Mutational series of a minibinder against a putative 3-methyladenine DNA glycosylase

The target is a putative 3-methyladenine DNA glycosylase from bacteria.

Target sequence: MKRIRISELKDTLSAARCLPGKLLVVNSPHGRVSGVITETEAYLSDDPACHAYRGMTERNRDMFLSPGHIYVYRIYGMHLCVNIVTAPPGVGEAVLIRAAMPVRGIDLMRRRRGLADVRLLARGPANLVKAFGIEADASGSKLFDGVISVYDTEKDPPDIAASPRIGVSCGKELEYRFYCKSLKDFVSHYKS

Starting binder sequence: MSEEDERKAKEFLKALREHPEEMKGTAYERIENIIAKLEQQAGDDPKRLEQVKKLKKAYDKAETVEDLIKLFEEVVEAFKDFGLNQLHKFLQ

Backbone model:
Amino acid sequence: MKRIRISELKDTLSAARCLPGKLLVVNSPHGRVSGVITETEAYLSDDPACHAYRGMTERNRDMFLSPGHIYVYRIYGMHLCVNIVTAPPGVGEAVLIRAAMPVRGIDLMRRRRGLADVRLLARGPANLVKAFGIEADASGSKLFDGVISVYDTEKDPPDIAASPRIGVSCGKELEYRFYCKSLKDFVSHYKS
Amino acid sequence: MSEEDERKAKEFLKALREHPEEMKGTAYERIENIIAKLEQQAGDDPKRLEQVKKLKKAYDKAETVEDLIKLFEEVVEAFKDFGLNQLHKFLQ
Repeated sequence: MKRIRISELKDTLSAARCLPGKLLVVNSPHGRVSGVITETEAYLSDDPACHAYRGMTERNRDMFLSPGHIYVYRIYGMHLCVNIVTAPPGVGEAVLIRAAMPVRGIDLMRRRRGLADVRLLARGPANLVKAFGIEADASGSKLFDGVISVYDTEKDPPDIAASPRIGVSCGKELEYRFYCKSLKDFVSHYKS
Repeated sequence: MSEEDERKAKEFLKALREHPEEMKGTAYERIENIIAKLEQQAGDDPKRLEQVKKLKKAYDKAETVEDLIKLFEEVVEAFKDFGLNQLHKFLQ
């Protein structure tokens, strides 16, 4: 397996389409886990649903770093979501990682989630963050320099579908959600 | 249930009521996770298994934020009835 090239992360929609099927790896002091990314969402700077739409704040500043940086945020004080930055510094675009199919470290993921069913471990953005043990302090790190890495499996790309995003109050018509059709048990199933 | 569990459940419902479109997907996920835990803990107990079956049916039928609020309250009550603790771990 090869590291994905940062050049593949320099256009937000292209990155959102290409990341499904790639291997997400988290290697932290608490253990190594991995899974195949199954579902992503794109957030462009001209999109009202994007955190960067109204400009930089202290909360979203990591979104304005260079492509391949990690942006982690907490939604409404509840749970964390992990994103990969996909636009030049100062622009503010990212891909949200919404789900993954567990591959390695499944027992650790089960302990973190308190659940045995492998299908539920990383299906949903908050579930994924908890299963992979991603913490808020991962925000601002760069892929491969911190605990988070993404690898190309060099297999044929999965069959990718597009749909409207889940959990947006605006831009609902935009088909900026991408998911692996062949991995339905590991993709969010909820109607928006 | 602990005071932390009750506080986190209230915070979750508040977020869902205030941001229904943005929190609806999260609500489905959190409820599904709690039902999965209840199912694990039901074992072979026929009363618990029937309760889990009813919750799964309600989950499959839920469509509105109001449906999800009601269902969330029902799964929290079942969590208490099963004598489980650390509900907050399923709300983070």

All structures and outcomes are computed, with each effect judged from a predicted interface and none measured in the laboratory.

Round 1 changes the binder's Y to E at position 28, E to D at position 29 and Q to N at position 92. If tested, this variant should come out ahead of the starting design. The shorter D29 gives up a salt bridge to target R98 and packing against G124, but hydrogen bonds to target Y190. Binder E28 still rests on Y190 and adds a hydrogen bond to the target's K191 backbone, while binder N92 stays peripheral. The new bonds may explain the gain, although no mutation is isolated. All three are carried forward in the template, the best design so far, on which each new round builds.

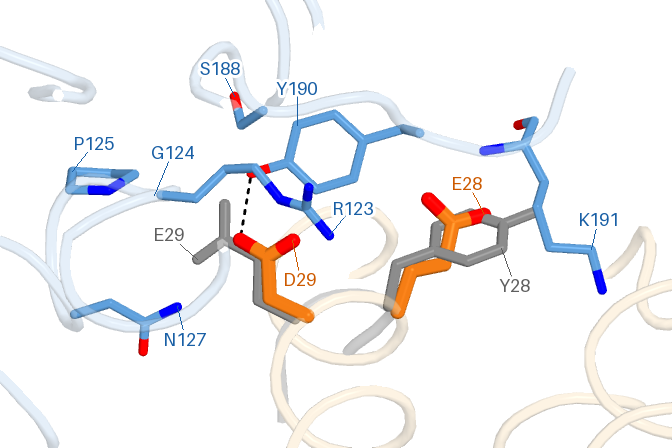
E to D at position 29 and Y to E at position 28, with old side chains gray, new ones orange and target residues, including Y190 and K191, blue. These views use one predicted model apiece and draw its polar contacts as dashes; the text follows the consensus of the predictions, so the two can differ.

Round 2 introduces H to Y at position 19 and D to M at position 29. With these mutations, predicted binding comes out far weaker than for the template. Binder Y19 lies against target Y76, as the histidine does. M29 leaves target Y190 for G124, A126 and N127, suggesting that nonpolar contact here is a poor substitute for the aspartate's hydrogen bond.

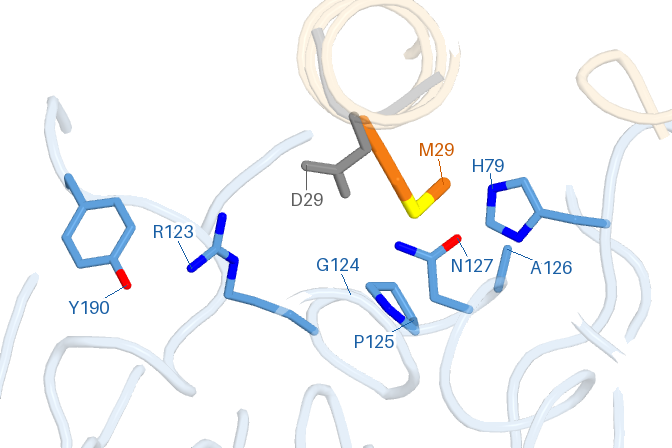
D to M at position 29, with target G124, A126, N127 and Y190.

Round 3 pairs D to M at position 29 with N to M at position 33. For this variant, we would expect binding to be far weaker than the template's. The model cannot place it reliably, so its contacts are unknown. In the template, D29 hydrogen bonds to target Y190, and N33 to target R113 and N127. Methionine is poorly equipped for either role.

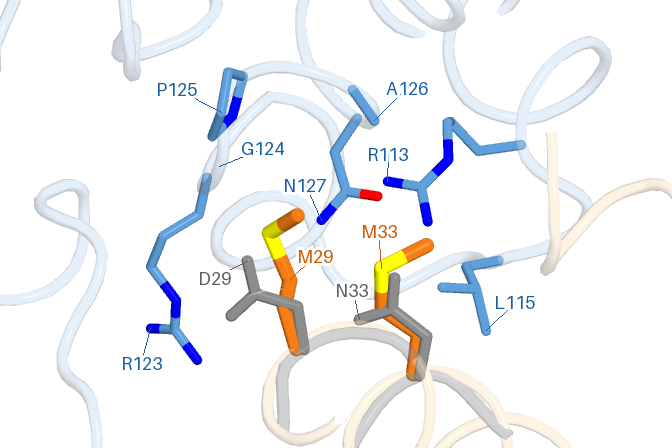
D to M at position 29 and N to M at position 33, overlaid on the template's pose near target R113, L115 and N127.

Round 4 changes Y to L at position 59 and D to E at position 60. If tested, the pair should come out level with the template, which is retained. In the binder's third helix, L59 loses the backbone hydrogen bond and most of the packing with target K191. E60 keeps its own bond to that lysine, plausibly because a main-chain bond needs no particular side chain.

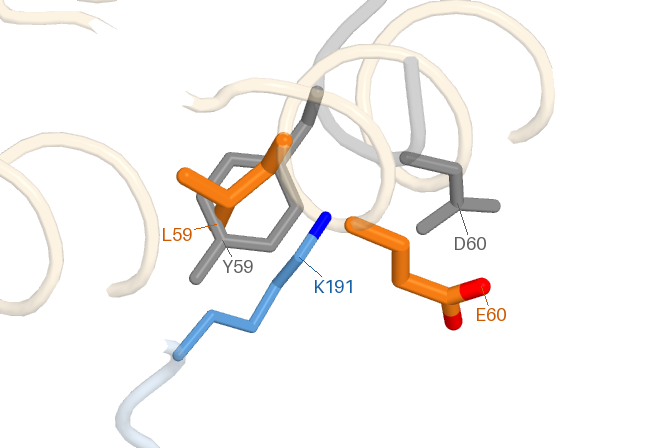
Y to L at position 59 and D to E at position 60, beside target K191.

Round 5 introduces E to Q at position 22 and A to S at position 62. With both, computed binding is about equal to the template's, and neither is kept. Binder Q22 loses touch with target G167 but still contacts Y76 and hydrogen bonds to S169, so the charge seems dispensable. Binder S62 adds hydrogen bonding to target K191 without evident net benefit.

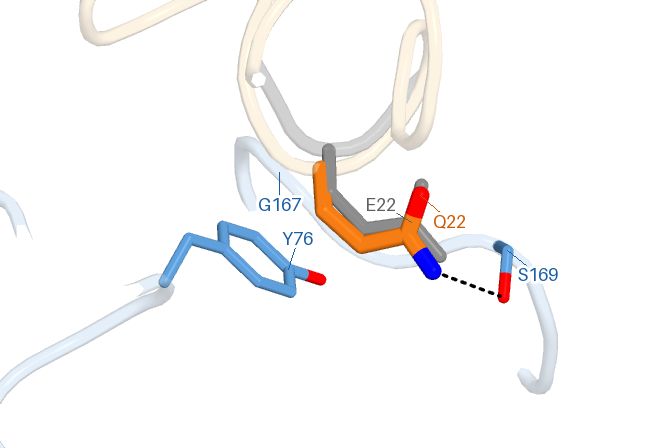
E to Q at position 22, with target Y76, G167 and S169.

Round 6 combines E to V at position 21 with M to F at position 23. For this combination, we would expect much weaker binding than the template's. No dependable pose emerges. Valine cannot reproduce the salt bridge from binder E21 to target K172, and a rigid ring may fit badly where the flexible M23 meets target Y76. Either could be responsible.

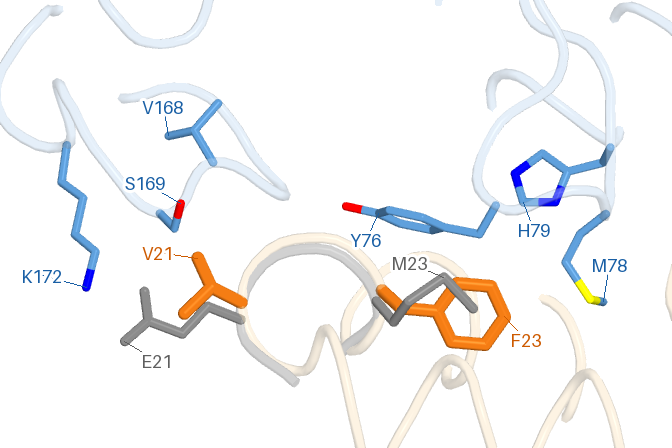
E to V at position 21 and M to F at position 23, overlaid on the template's pose near target Y76, S169 and K172.

Round 7 changes E to Y at position 32 and N to Y at position 33. If tested, this design should fall far behind the template. Its placement is uncertain. In the template, E32 forms a salt bridge with target R123 while N33 links target R113 and N127. Two bulky rings remove the negative charge and probably crowd this polar patch.

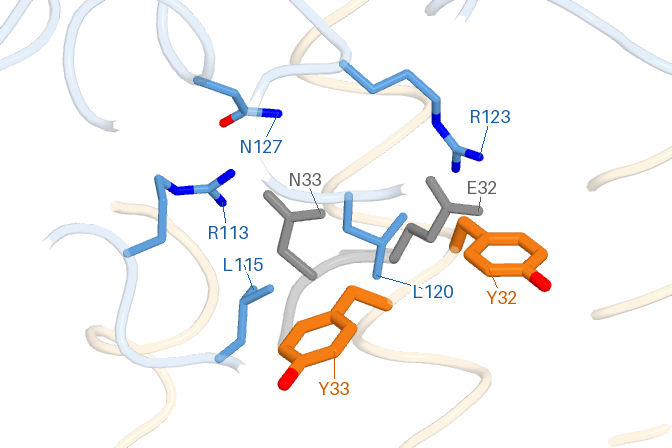
N to Y at position 33 and E to Y at position 32, with target R113, R123 and N127.

Round 8 introduces E to W at position 21, E to Q at position 22 and Y to F at position 59. With these, modelled binding comes out far weaker than for the template, and the pose is poorly defined. Since Q22 and a different change at position 59 are tolerated in earlier rounds, suspicion falls on W21. Like valine, tryptophan cannot form the salt bridge to target K172.

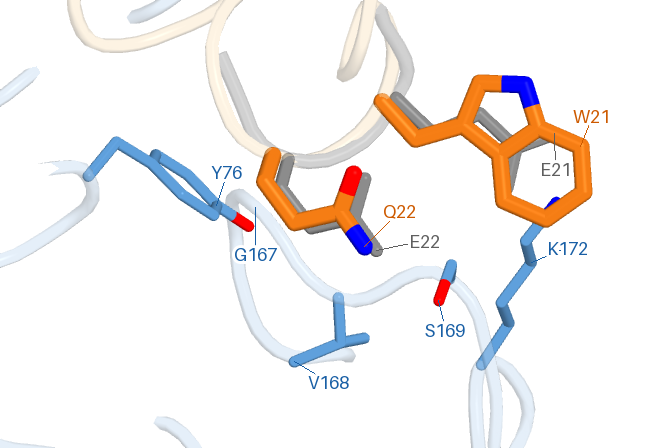
E to W at position 21 and E to Q at position 22, overlaid on the template's pose near target Y76, S169 and K172.

Round 9 pairs E to T at position 32 with N to K at position 33. For this variant, we would expect binding far below the template's. Without a trustworthy pose, the explanation rests on the old contacts. Threonine forfeits the charge pairing with target R123, and lysine would bring a positive charge near target R113, where the asparagine makes a hydrogen bond.

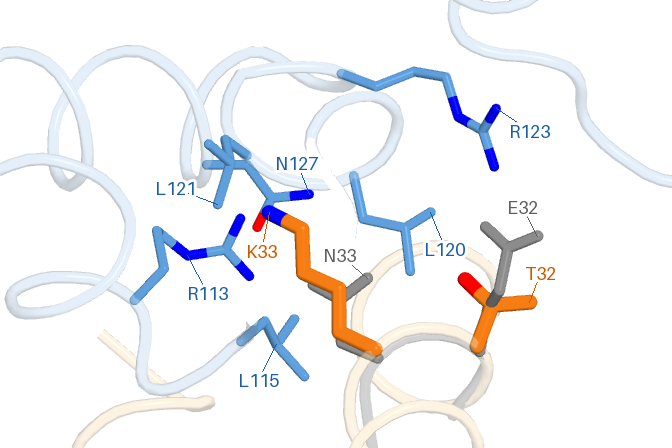
N to K at position 33 and E to T at position 32, overlaid on the template's pose near target R113, R123 and N127.

Round 10 changes G to M at position 25 and D to V at position 29. If tested, the variant should trail the template by a wide margin. The binder adopts a different pose, with M25 against target I75 and V29 against target H79 and A126. Losing the hydrogen bond to target Y190, or adding bulk where the glycine skims target I166 and Y190, may drive the shift.

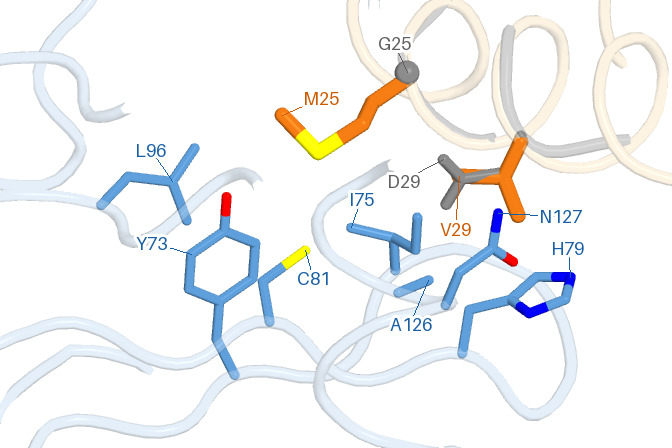
D to V at position 29 and G to M at position 25, with the template overlaid on the variant's pose near target I75, H79 and A126.

Round 11 introduces H to V at position 19, R to S at position 30 and K to Q at position 89. With all three, predicted binding roughly equals that of the template, which stays in place. Binder V19 still meets target Y76, while S30 loses the hydrogen bond to target N127. Q89 gains contact with target R113 and hydrogen bonds to K130 and the R112 backbone. These gains and losses may cancel.

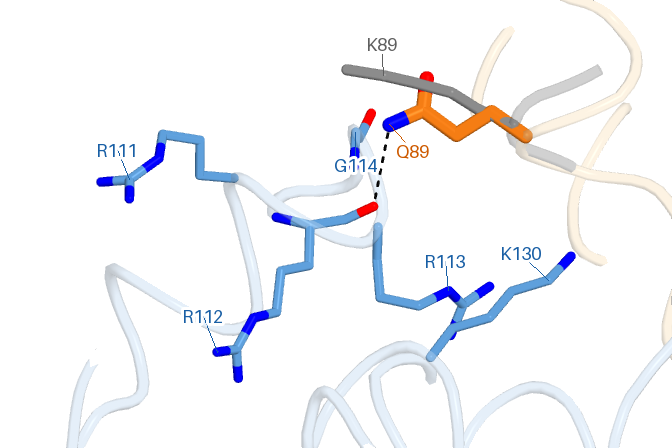
K to Q at position 89, with target R112, R113 and K130.

Round 12 combines E to G at position 22, F to M at position 90 and L to F at position 91. For this variant, we would expect weaker binding than the template's. Binder G22 loses the hydrogen bond to target S169 and only grazes Y76 and G167. M90 preserves contact with target L115, and position 91 has little contact to lose, so the missing side chain at position 22 is the likeliest cause.

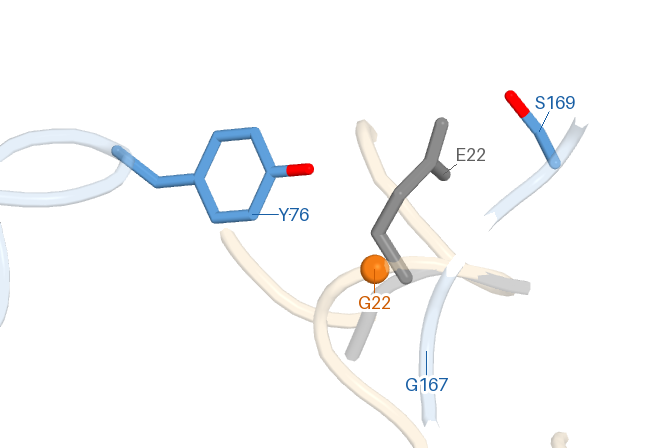
E to G at position 22, with target Y76, G167 and S169.

Round 13 changes E to L at position 32, N to I at position 33 and Y to F at position 59. If tested, it should come out far behind the template. The model finds no convincing pose. Although the template's E32 and N33 lie against target L120 and L115, purely hydrophobic replacements cannot keep the polar links to target R123, R113 and N127, which probably matter more.

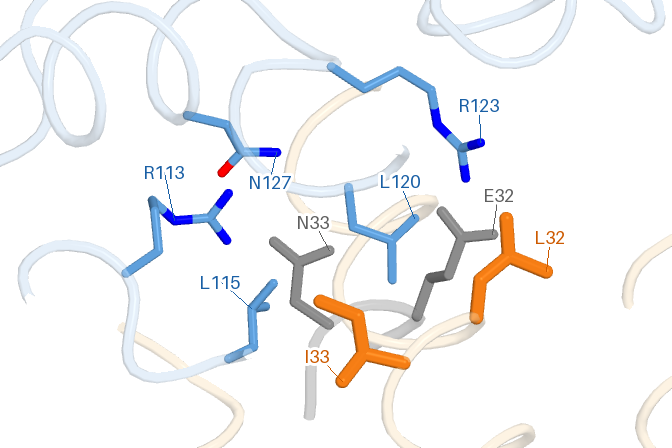
N to I at position 33 and E to L at position 32, with target R113, L115, L120, R123 and N127.

Round 14 introduces T to Y at position 26 and Q to K at position 51. With these mutations, predicted binding comes out stronger than for the template. Where the threonine contacts only target H79, Y26 also reaches I75, C81, P125 and A126, apparently filling a largely nonpolar recess. Binder E22 switches its hydrogen bond from target S169 to Y76, and binder R30 now sits near the like charge of target R113. Position 51 makes no consistent target contact before or after, so the tyrosine is the probable, though unproven, source of the gain. Both mutations enter the template.

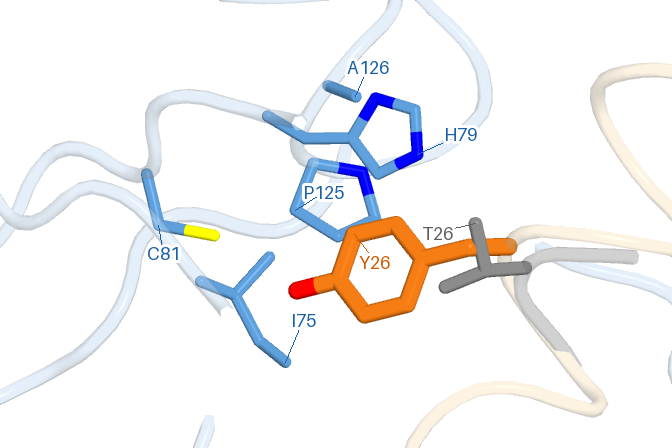
T to Y at position 26, with target I75, H79, C81, P125 and A126.

Round 15 pairs F to I at position 12 with E to A at position 22. For this pair, we would expect weaker binding than the updated template's. Binder I12 still contacts target M78, and A22 touches target Y76 but no longer hydrogen bonds to it. Binder Y26 also loses contact with target I75, C81 and P125, so part of the cost may be indirect.

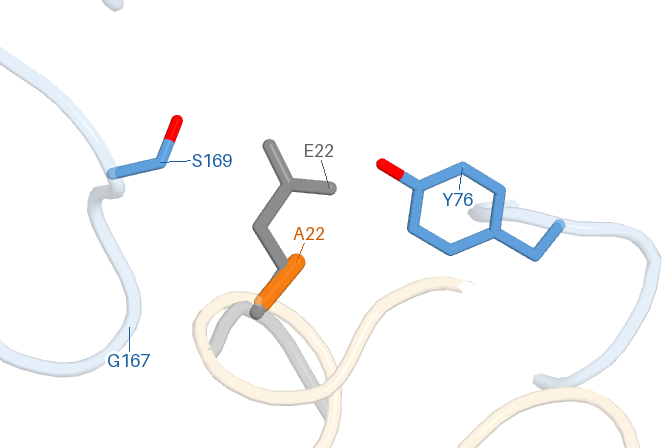
E to A at position 22, with target Y76, G167 and S169.

Round 16 changes F to Y at position 12, Y to L at position 59 and D to E at position 60. If tested, this variant should be level with the template, and it is not adopted. Binder Y12 stays on target M78 and adds packing and a hydrogen bond with H79. Positions 59 and 60 loosen their hold on target K191, possibly offsetting that addition.

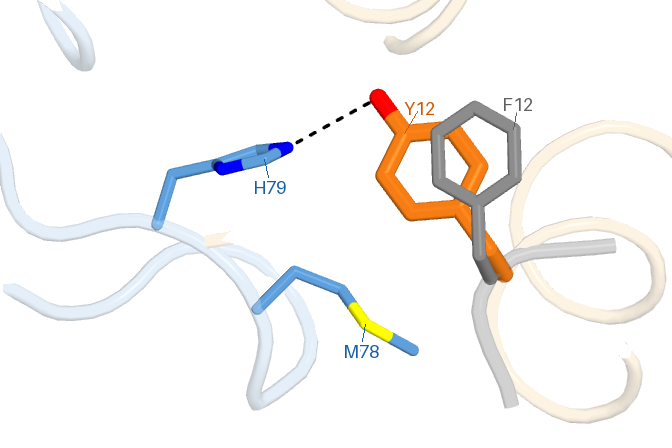
F to Y at position 12, with target M78 and H79.

Round 17 introduces E to R at position 28 and K to R at position 37. With these, computed binding is about equal to the template's, and neither is kept. Binder R28 rests on target Y190, which the glutamate only brushes in this template, while R37 loses the lysine's hydrogen bond to the target's G114 backbone. The tolerated charge reversal suggests that position 28 need not be acidic.

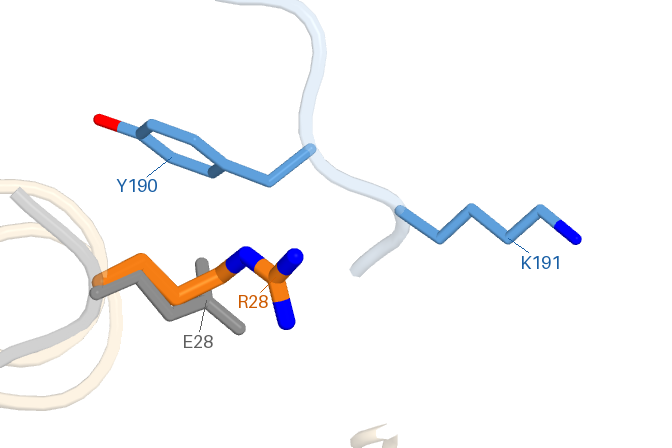
E to R at position 28, with target Y190 and K191.

The best design overall is the round 14 variant, which differs from the start by Y26, E28, D29, K51 and N92. Its interface is modelled with confidence, and it is predicted to bind more strongly than the starting design.

Final binder sequence: MSEEDERKAKEFLKALREHPEEMKGYAEDRIENIIAKLEQQAGDDPKRLEKVKKLKKAYDKAETVEDLIKLFEEVVEAFKDFGLNQLHKFLN

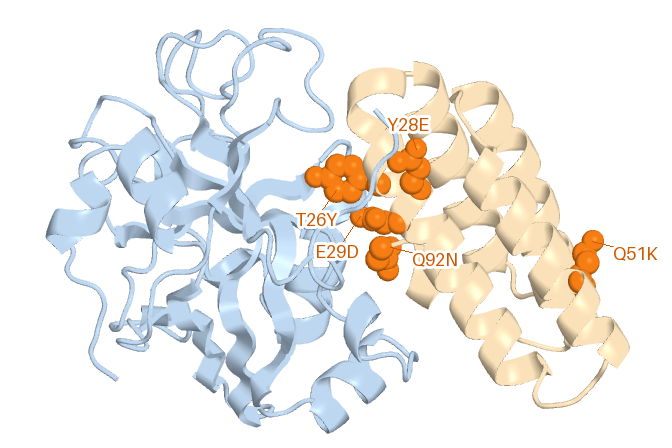
The final complex, with the target pale blue, the binder pale orange and side chains that differ from the start as orange spheres.

The predictions favor an interface carried mainly by the binder's second helix, although the role of each position is inferred from mutations made in groups. Position 26 suits a large aromatic side chain that spans target I75, H79, C81, P125 and A126. Around it, polar partners are favored: a short acid at position 29 for target Y190, glutamates at positions 21 and 32 for target K172 and R123, and asparagine at position 33 for target R113 and N127. Position 22 appears to need a side chain long and polar enough to hydrogen bond to target S169 or Y76, such as glutamate or glutamine. Binder F12, M23 and F90 supply nonpolar contacts with target M78, Y76 and L115, respectively.

The predictions argue against hydrophobic or aromatic replacements at positions 21, 29, 32 and 33, against making the 32 and 33 pair more positive beside the target's arginines, and against trimming position 22 to alanine or glycine. Positions 28, 30, 37, 60, 62 and 89 accept the substitutions tried, but extra hydrogen bonds at the edges of the site bring no clear gain in predicted binding.